# Minibinder variants against a HIT domain-containing protein

The target is a HIT domain-containing protein from Methanobacteriales.

Target sequence: MIILAPDQRNLGTCVVALKRDEKELSRLKDEEWADFSQLVKKLESAMRKAFNSTHFNWGCLMNSAYQEDPPCPHLHWHFIPRYKNPVEFNGKIFDDPCFGKSTMYNRDPPIKLSSNFKTEIKKHILKYLKLKSGRDDKST

Starting minibinder sequence: NEDDKPITSREKEAGRELFDLDDPQVGRDLVKILVEKDGSDDPKVKKLKRTIRKLLDAAGKQLAGDGDLDDLEKEVQKLKKKIKKLVKEIKAAQ

Predicted starting complex, target first:
């Protein structure tokens, strides 16, 4: 399950969550690993085409779940597109001021985007997620 | 029936994240209620659980390409408002 993250300081940031209730990365089933591999290929390709992303960070962190007692983690990945150059989308410029470093060093406030603007982001991503080129990831 | 099913870790975590920027206190209060009151017979807690499940279903459909994105976004916003109201009502009754 892919959900657009509420904080779009890095344009196209998503959360990828396992549908099955699971807490630990080491407990993924082989078929779930295979599904994730295909998702990674499609999602990275879509972001390069949609927004000209330079590279991507993937993190399976779950830190916030461990601020609770008892902790209730759920297996998910943060997916963060990175941008060497600014990107314009729907009249707004997005950049990556921490490019080359961890996004943890970004001190900017989160960007407040309208529901309509976020829907346009989702429409643009979805256009490139539906492309069939991902199934031909190796030409022979 | 479905109201009696335990809330999952997935539902708690995703519920928090969907409120993270808009009203992070709602997200914190939501998780606290779900941890402490899961299994309650309180009709508002049961309705909160149903509403979170509907929210996750609608949100998951958006980037799966399962439905019209404008309609799904309206449903997501409607469900978020309902959850915020329920969280406030449950908290006020404590």
């Amino acid at each position: 399950m892919i959900i657009l993250a509420p904080d779009q300081r890095n344009l196209g940031t998503c959360v990828v969550a396992l549908k099955r209730d699971e807490k630990e990365l080491s407990r993924l089933k082989d078929e779930e690993w295979a599904d994730f591999s295909q998702l990674v290929k499609k999602l990275e390709s879509a972001m390069r085409k949609a927004f000209n992303s330079t590279h991507f960070n993937w993190g399976c962190l779950m830190n916030s779940a461990y601020q609770e007692d008892p902790p209730c983690p759920h297996l998910h990945w943060h997916f963060i597109p990175r941008y060497k150059n600014p990107v314009e989308f729907n009249g707004k410029i997005f950049d990556d001021p921490c490019f080359g470093k961890s996004t943890m060093y970004n001190r900017d406030p989160p960007i407040k985007l309208s529901s309509n603007f976020k829907t346009e982001i989702k429409k643009h991503i979805l256009k490139y997620l539906k492309l069939k080129s991902g199934r031909d990831d190796k030409s022979t | 029936n479905e109201d009696d099913k335990p809330i999952t870790s997935r539902e708690k975590e995703a519920g928090r994240e969907l409120f993270d920027l808009d009203d992070p206190q709602v997200g914190r209060d939501l998780v606290k209620i779900l941890v402490e009151k899961d299994g309650s017979d309180d009709p508002k807690v049961k309705k909160l659980k149903r509403t979170i499940r509907k929210l996750l279903d609608a949100a998951g459909k958006q980037l799966a390409g399962d439905g019209d994105l404008d309609d799904l976004e309206k449903e997501v916003q409607k469900l978020k408002k309902k959850i915020k109201k329920l969280v406030k009502e449950i908290k006020a009754a404590q």

All structures and outcomes here are computed predictions, with no laboratory measurement behind them.

## Helix 1 and the surface around target H74

Trial 1 changes the binder by R10H and E13F. Next to the starting design, this variant is predicted to bind the target far worse. In the starting design, binder R10 lies against target K19 and H74, while binder E13 grazes several target residues, including S64, H74 and H76. The variant cannot be placed reliably on the target, so its contacts offer no explanation, and neither change is kept.

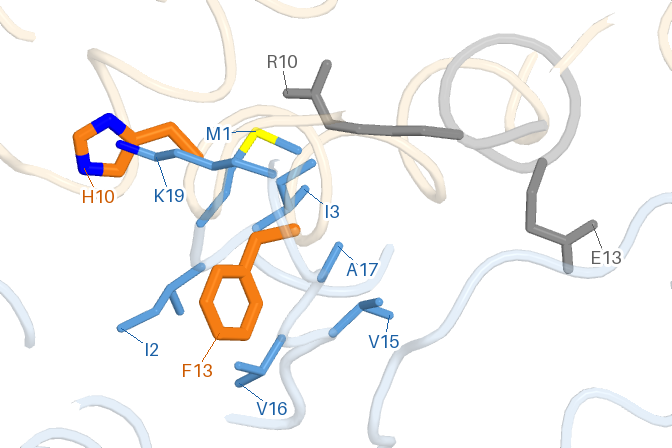
R10H and E13F overlaid on the earlier pose near target V15, A17 and K19, with old side chains gray, new ones orange and target residues blue. Each close-up shows one of several predicted models, with close polar atoms joined by dashes; the text follows the consensus of the predictions, so the two can differ.

In trial 2, R10L with R16A, applied to the starting design, favors predicted binding. Binder L10 keeps target H74 and trades target K19 for A17, a small nonpolar neighbor that may suit leucine. Binder A16 cannot form the arginine's salt bridge to target E68, but binder K12 leaves target C72 and takes it over. Binder S9 also gains a hydrogen bond to the backbone of target H74. This variant becomes the best design so far.

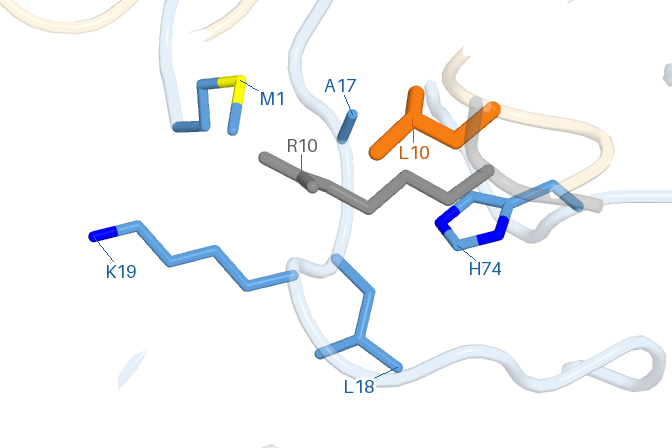
R10L beside target A17, K19 and H74.

In trial 3, L10R with L56V likely disfavors complex formation. Binder R10 touches target M1 and H74 but loses A17, and the hydrogen bond from binder S9 to the target H74 backbone disappears. On helix 3, binder V56 settles against target M1. The result fits a preference for a nonpolar residue at position 10, although the two changes are not separated. Both leucines stay.

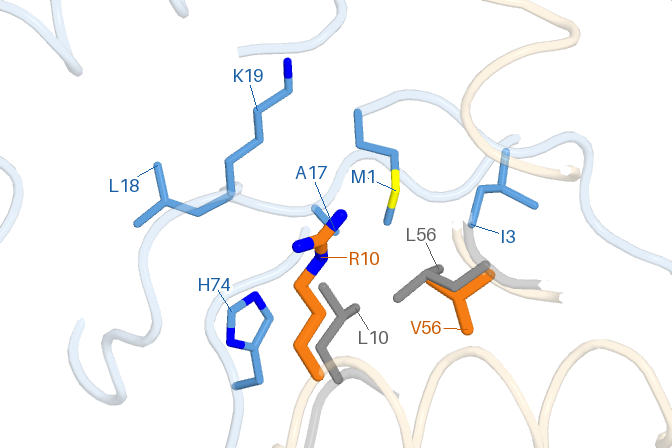
L10R and L56V with target M1, I3, A17 and H74.

## Helices 3 and 4 at target K122, alongside helix 1

Trial 4 combines D20Q and Q62F. Next to the best design so far, the variant is predicted to bind far worse. Binder position 20 loses only a glancing contact with target P6. Binder F62 lies against target T119, K122 and K123, but its ring cannot make the glutamine's hydrogen bond to K122. Nearby, binder E73 moves its hydrogen bond from target S115 to T119. The broader packing may not make up for these disturbed polar contacts, and the pair is dropped.

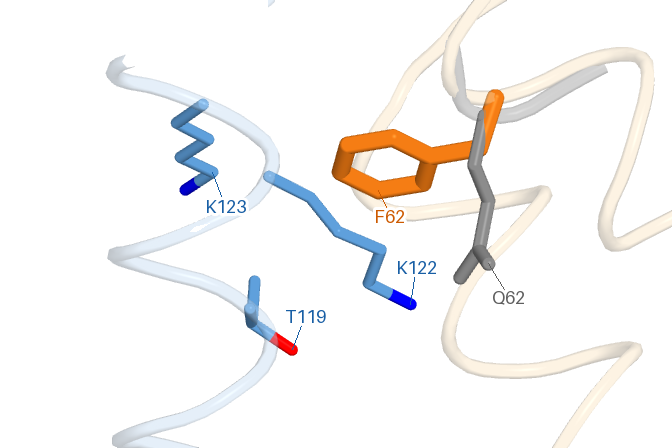
Q62F beside target T119, K122 and K123.

In trial 5, applying L10T, V35K and E73Q to the best design so far strongly disfavors modelled binding. Binder T10 keeps target H74 but loses A17. Binder K35 reaches target E68 without forming a salt bridge, and binder Q73 hydrogen-bonds to target S115 and K122 but gives up the charge pairing with K122. Less nonpolar contact at position 10 and the missing charge at 73 are both plausible costs. None of the changes is kept.

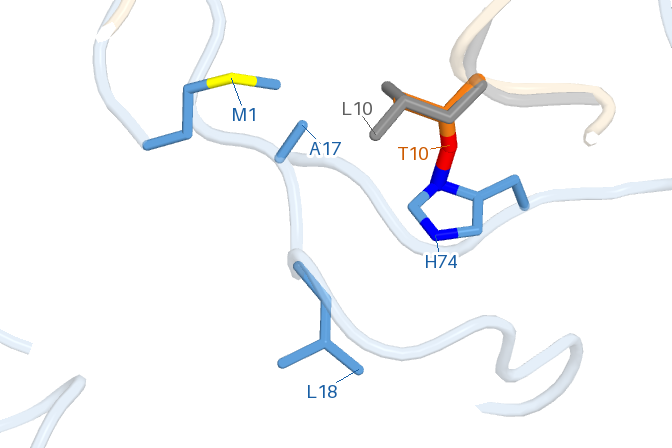
L10T near target A17, L18 and H74.

In trial 6, L10W with E13Q likely leaves complex formation about unaffected. The large ring of binder W10 retains target A17 and H74 and extends to V15 and H76. Binder Q13 gains a hydrogen bond to target S64, while binder S9 loses its bond to the target H74 backbone. The gains and the loss may offset each other, and the trial 2 design remains the reference.

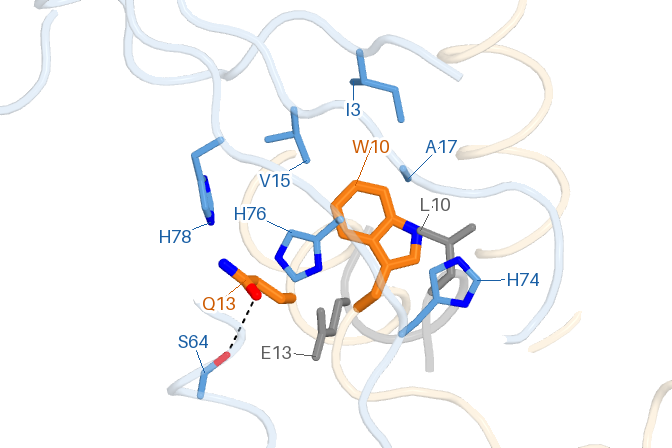
L10W and E13Q among target V15, A17, S64, H74 and H76.

Trial 7 places G60I and L63K on helix 3. Compared with the best design so far, the variant is expected to bind far worse. Binder L63 ordinarily nestles among target I2, L4, K122 and I125, and binder G60 skims target M1 and I2. The variant has no dependable placement and is set aside. A charge in the largely nonpolar site of L63 could be costly, as could a branched side chain replacing glycine.

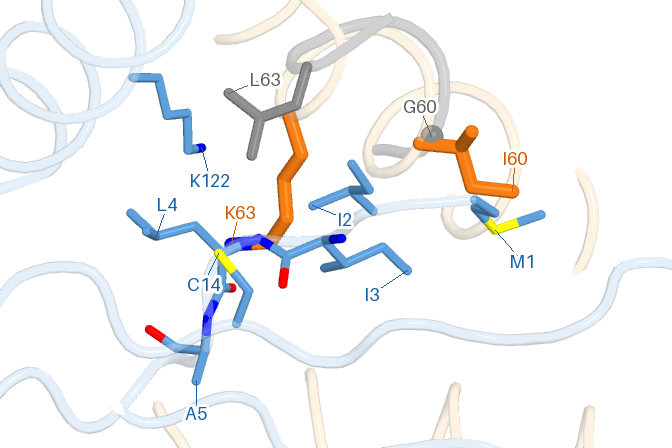
L63K and G60I overlaid on the earlier pose, with target M1, I2, L4 and K122.

## The target's N-terminal strand, loops and S115 helix

In trial 8, applying L10F, A16R, A59V and E73D to the best design so far favors predicted binding. Binder F10 adds target M1 and K19 to its contacts with A17 and H74, and its backbone hydrogen-bonds to target D21 and H74. Binder T8 and S9 also engage target D21. Binder R16 reclaims the salt bridge to target E68 from binder K12, and binder V59 rests on target I3, which alanine only brushes.

The shorter binder D73 gives up the salt bridge to target K122 but hydrogen-bonds to both target S115 and T119. No single change can be given the credit, and all four are carried forward.

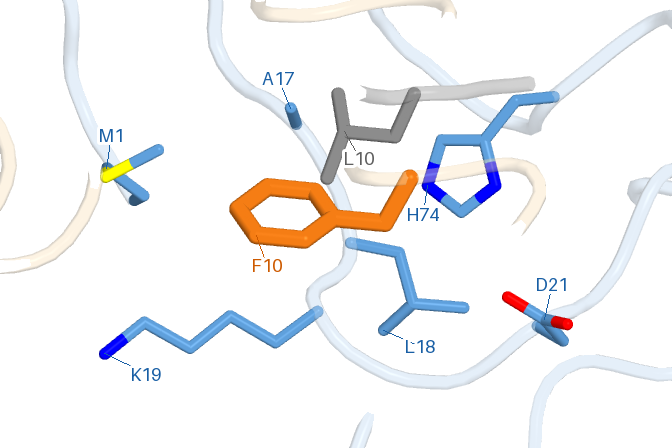
L10F with target M1, A17, K19, D21 and H74.

In trial 9, K12G with Q62M likely disfavors complex formation by a wide margin. In the unchanged design, binder K12 leans on target C72 and binder Q62 hydrogen-bonds to target K122. The variant's position is too uncertain to inspect, but glycine removes a side chain and may loosen helix 1, while methionine is a poor hydrogen-bond partner for lysine. Neither is adopted.

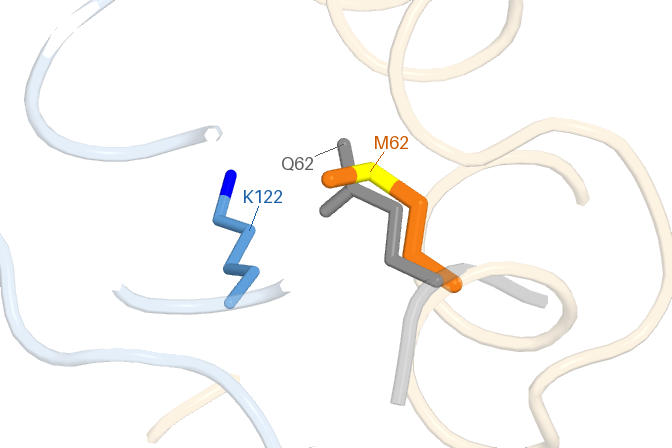
Q62M overlaid on the earlier pose beside target K122.

Trial 10 introduces F10E and E13N. Next to the best design so far, the variant is predicted to bind worse. Binder E10 retains only its contact with target H74, losing target M1, A17 and K19 along with the backbone hydrogen bonds. Binder N13 no longer reaches target H76, and binder S9 loses a hydrogen bond to target H74. A carboxylate may be a poor match for the partly nonpolar surroundings of position 10. The trial 8 design stands.

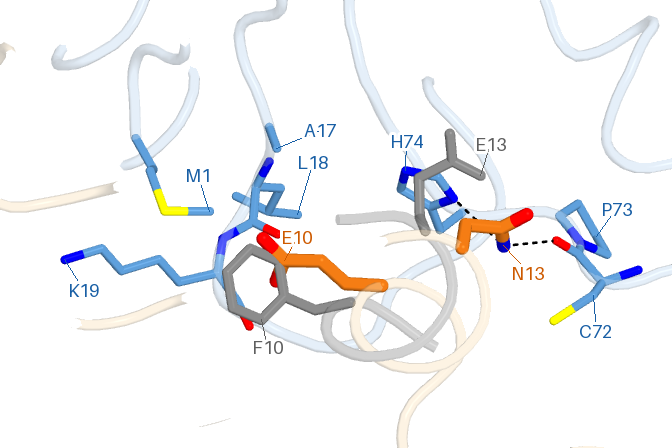
F10E and E13N near target M1, A17, K19 and H74.

In trial 11, applying S9R, K12V and L21D to the best design so far strongly disfavors computed binding. Beforehand, binder S9 hydrogen-bonds to target D21 and H74, binder K12 touches target C72, and binder L21 lies against target P6, D7 and P110. No trustworthy complex emerges, and the changes are dropped. Arginine may not fit the serine's site, and aspartate at binder position 21 could lose the proline contacts while repelling target D7.

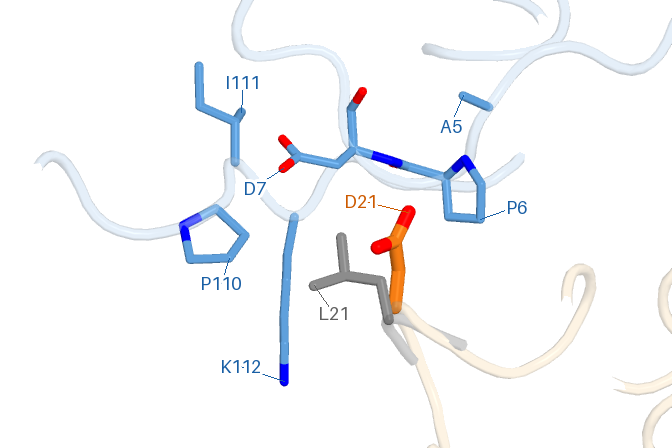
L21D overlaid on the earlier pose near target P6, D7 and P110.

In trial 12, the combination of G60I, Q62W and D70E likely disfavors complex formation heavily. Binder G60 sits close to target M1, binder Q62 bonds to target K122, and binder D70 forms a salt bridge with target K123 near the like-charged target E120. The variant's own contacts cannot be read with confidence. Crowding by the bulkier helix 3 residues is one possible cause, and nothing is carried forward.

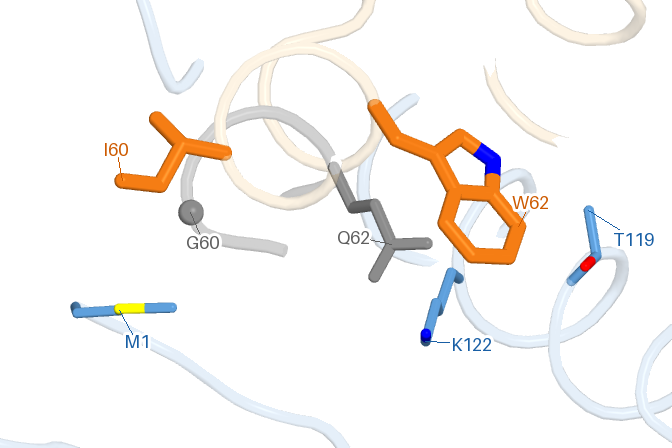
Q62W and G60I with target M1, T119 and K122.

Trial 13 combines E13F, V59A and D73E. Against the best design so far, the variant is predicted to bind far worse. It replaces the binder side chains that meet target H74 and H76, I3, and S115 and T119, respectively, and yields no reliable arrangement. Binder A59 and E73 both occur in earlier designs that dock, so suspicion falls mainly on F13, which trial 1 also contains. The set is discarded.

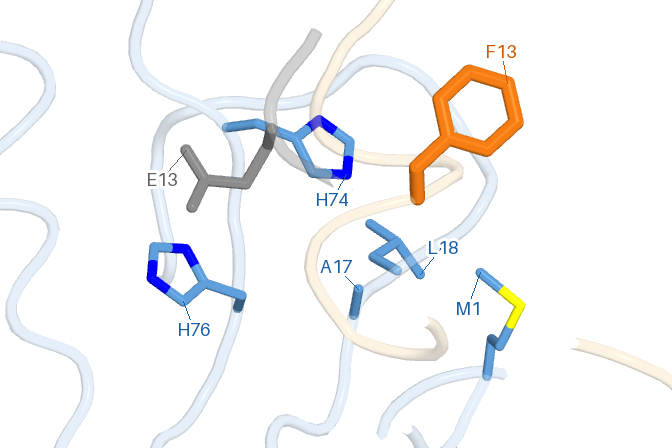
E13F overlaid on the earlier pose near target A17, H74 and H76.

In trial 14, applying S9Q, K12I and D73M to the best design so far strongly disfavors predicted binding. The binder shifts on the target, and its Q9 meets target S64, A65 and C72 instead of D21 and H74. Binder I12 has no stable partner, and binder F10 loses target M1 and K19. Binder M73 only brushes target T119, without the aspartate's hydrogen bonds. Losing polar anchors on two helices may allow the shift, and the variant is not kept.

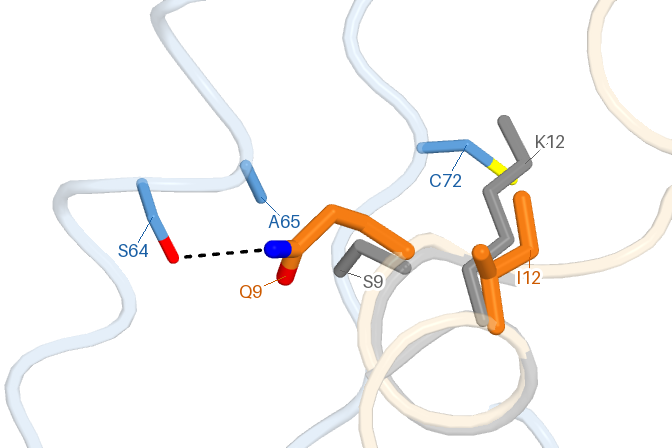
S9Q and K12I near target S64, A65 and C72, with the old binder overlaid on the new pose.

In trial 15, K12M, V31H, D70E and D73L together likely disfavor complex formation to a large degree. The original binder residues contact target C72, E68, K123 and the S115 and T119 pair, respectively. Leucine cannot reproduce the side-chain hydrogen bonds of binder D73, but without a credible placement the cause remains open. The trial 8 design is retained.

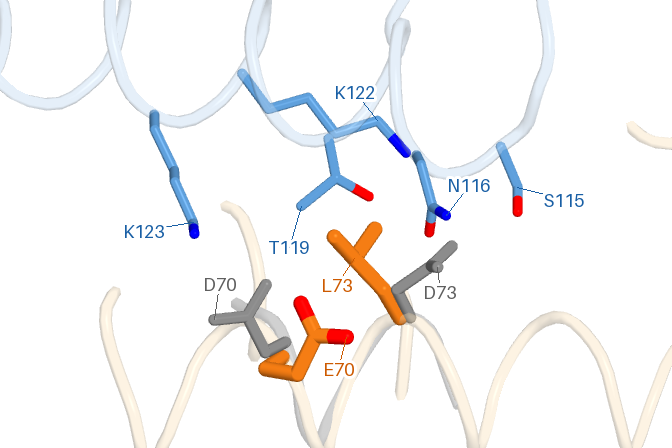
D73L and D70E overlaid on the earlier pose beside target S115, T119, K122 and K123.

Trial 16 pairs G60D with D73E. Next to the best design so far, the variant is predicted to bind about equally well. Binder D60 contacts target M1 and forms a salt bridge with target K19, so this position can hold more than glycine. Binder E73 trades hydrogen bonds to target S115 and T119 for a salt bridge to target K122, and binder L63 loses target I125. The exchanges may roughly balance, and neither change is adopted.

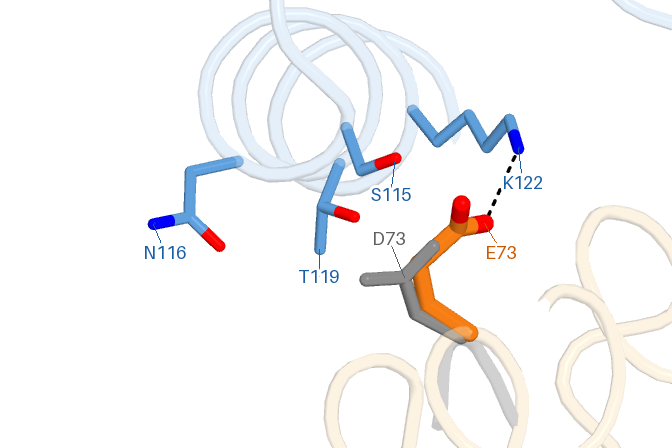
D73E with target S115, T119 and K122.

## Binder position 10 and the contacts around target I3 and K122

In trial 17, applying F10V, A14I and D20K to the best design so far favors predicted binding. Binder V10 keeps its contact and backbone hydrogen bond with target H74 but gives up the phenylalanine's other partners. Binder I14 rests against target I3, binder L56 gains target M1, and binder K20 only grazes target H78. Closer packing on the target's N-terminal strand may outweigh the smaller footprint at position 10, though no change is isolated. All three are carried forward.

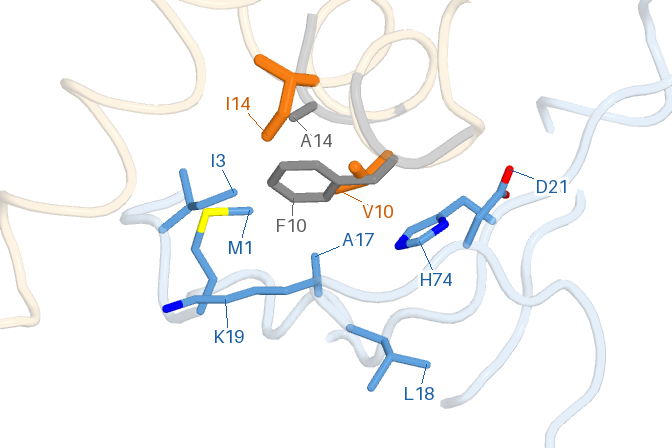
F10V and A14I near target M1, I3 and H74.

In trial 18, V10H, I52N, L69V and D73E together likely disfavor complex formation. Binder H10 adds contacts with target M1, L18 and K19, while binder V69 loses target L126 and gains T119. Binder E73 again trades its hydrogen bonds for a salt bridge to target K122. Binder position 52 has no lasting target contact in either form, so any effect there may come through the binder's fold. The contacts do not single out a cause, and the changes are dropped.

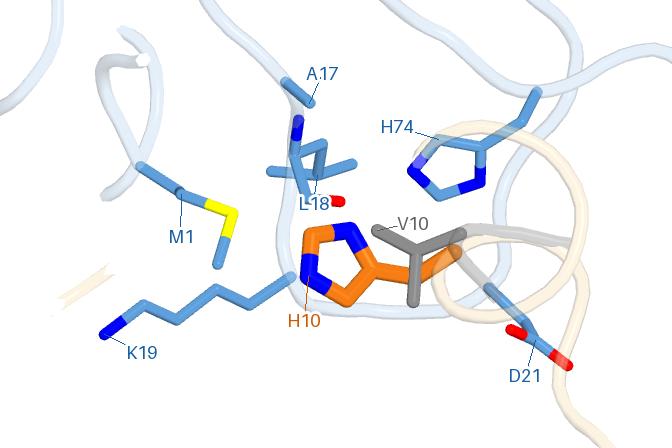
V10H among target M1, L18, K19 and H74.

Trial 19 introduces V10L, K12V, Q62Y and G65Y. Next to the best design so far, the variant is expected to bind worse. Binder L10 keeps target H74 and adds K19, binder V12 still touches target C72, and binder Y62 preserves a hydrogen bond to target K122. The backbone of binder Y65 also bonds to target K130. These contacts do not explain the decline, and the variant is set aside.

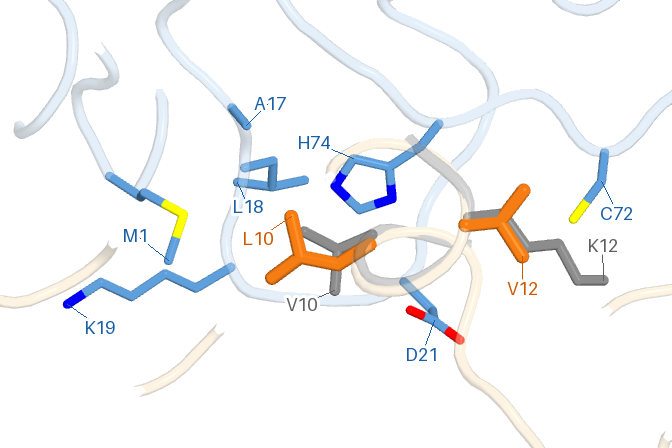
V10L and K12V near target K19, C72 and H74.

## The whole interface

The best design overall is that of trial 17, which differs from the start by R10V, A14I, D20K, A59V and E73D. It is predicted to bind far better than the start, and its interface is modelled with confidence.

Final sequence: NEDDKPITSVEKEIGRELFKLDDPQVGRDLVKILVEKDGSDDPKVKKLKRTIRKLLDAVGKQLAGDGDLDDLDKEVQKLKKKIKKLVKEIKAAQ

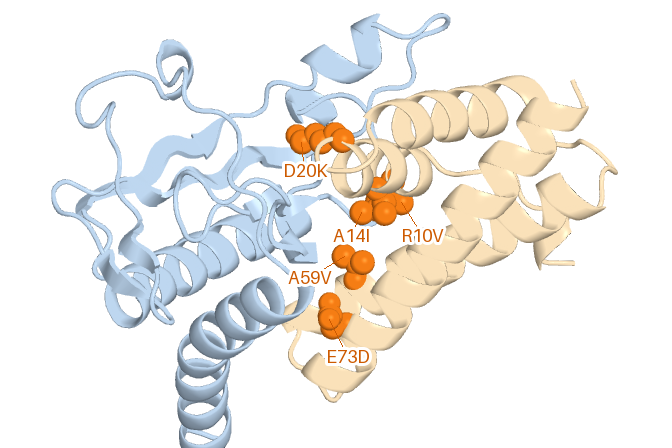
The final complex, with the target pale blue, the binder pale orange and the side chains that differ from the start as orange spheres.

Because every trial combines changes, the preferences at single positions are inferences. On binder helix 1, the predictions favor a nonpolar residue at position 10 against target H74. Leucine, phenylalanine and valine each appear in an improved design, and greater size offers no consistent advantage. Around it, the favored binder residues are S9 for hydrogen bonds to target D21 and H74, K12 beside target C72, glutamate or possibly glutamine at 13, and R16 opposite target E68.

The predictions also favor aliphatic side chains over the target's nonpolar patches. Binder I14, L56 and V59 cover target M1 and I3, binder L21 meets target P6 and P110, and binder L63 and L69 cover target I2, I125 and L126. The polar face of the target helix is best matched by binder Q62 at target K122, binder D70 at target K123, and an acidic residue at binder position 73 near target S115.

The changes to avoid, judging by the variants with weaker predicted binding, are polar or charged residues at binder position 10, phenylalanine at 13, isoleucine at 60, charges at 21 or 63, and uncharged residues at 73. Every variant that replaces binder S9, K12 or Q62 also fares worse, so the predictions favor leaving those residues in place.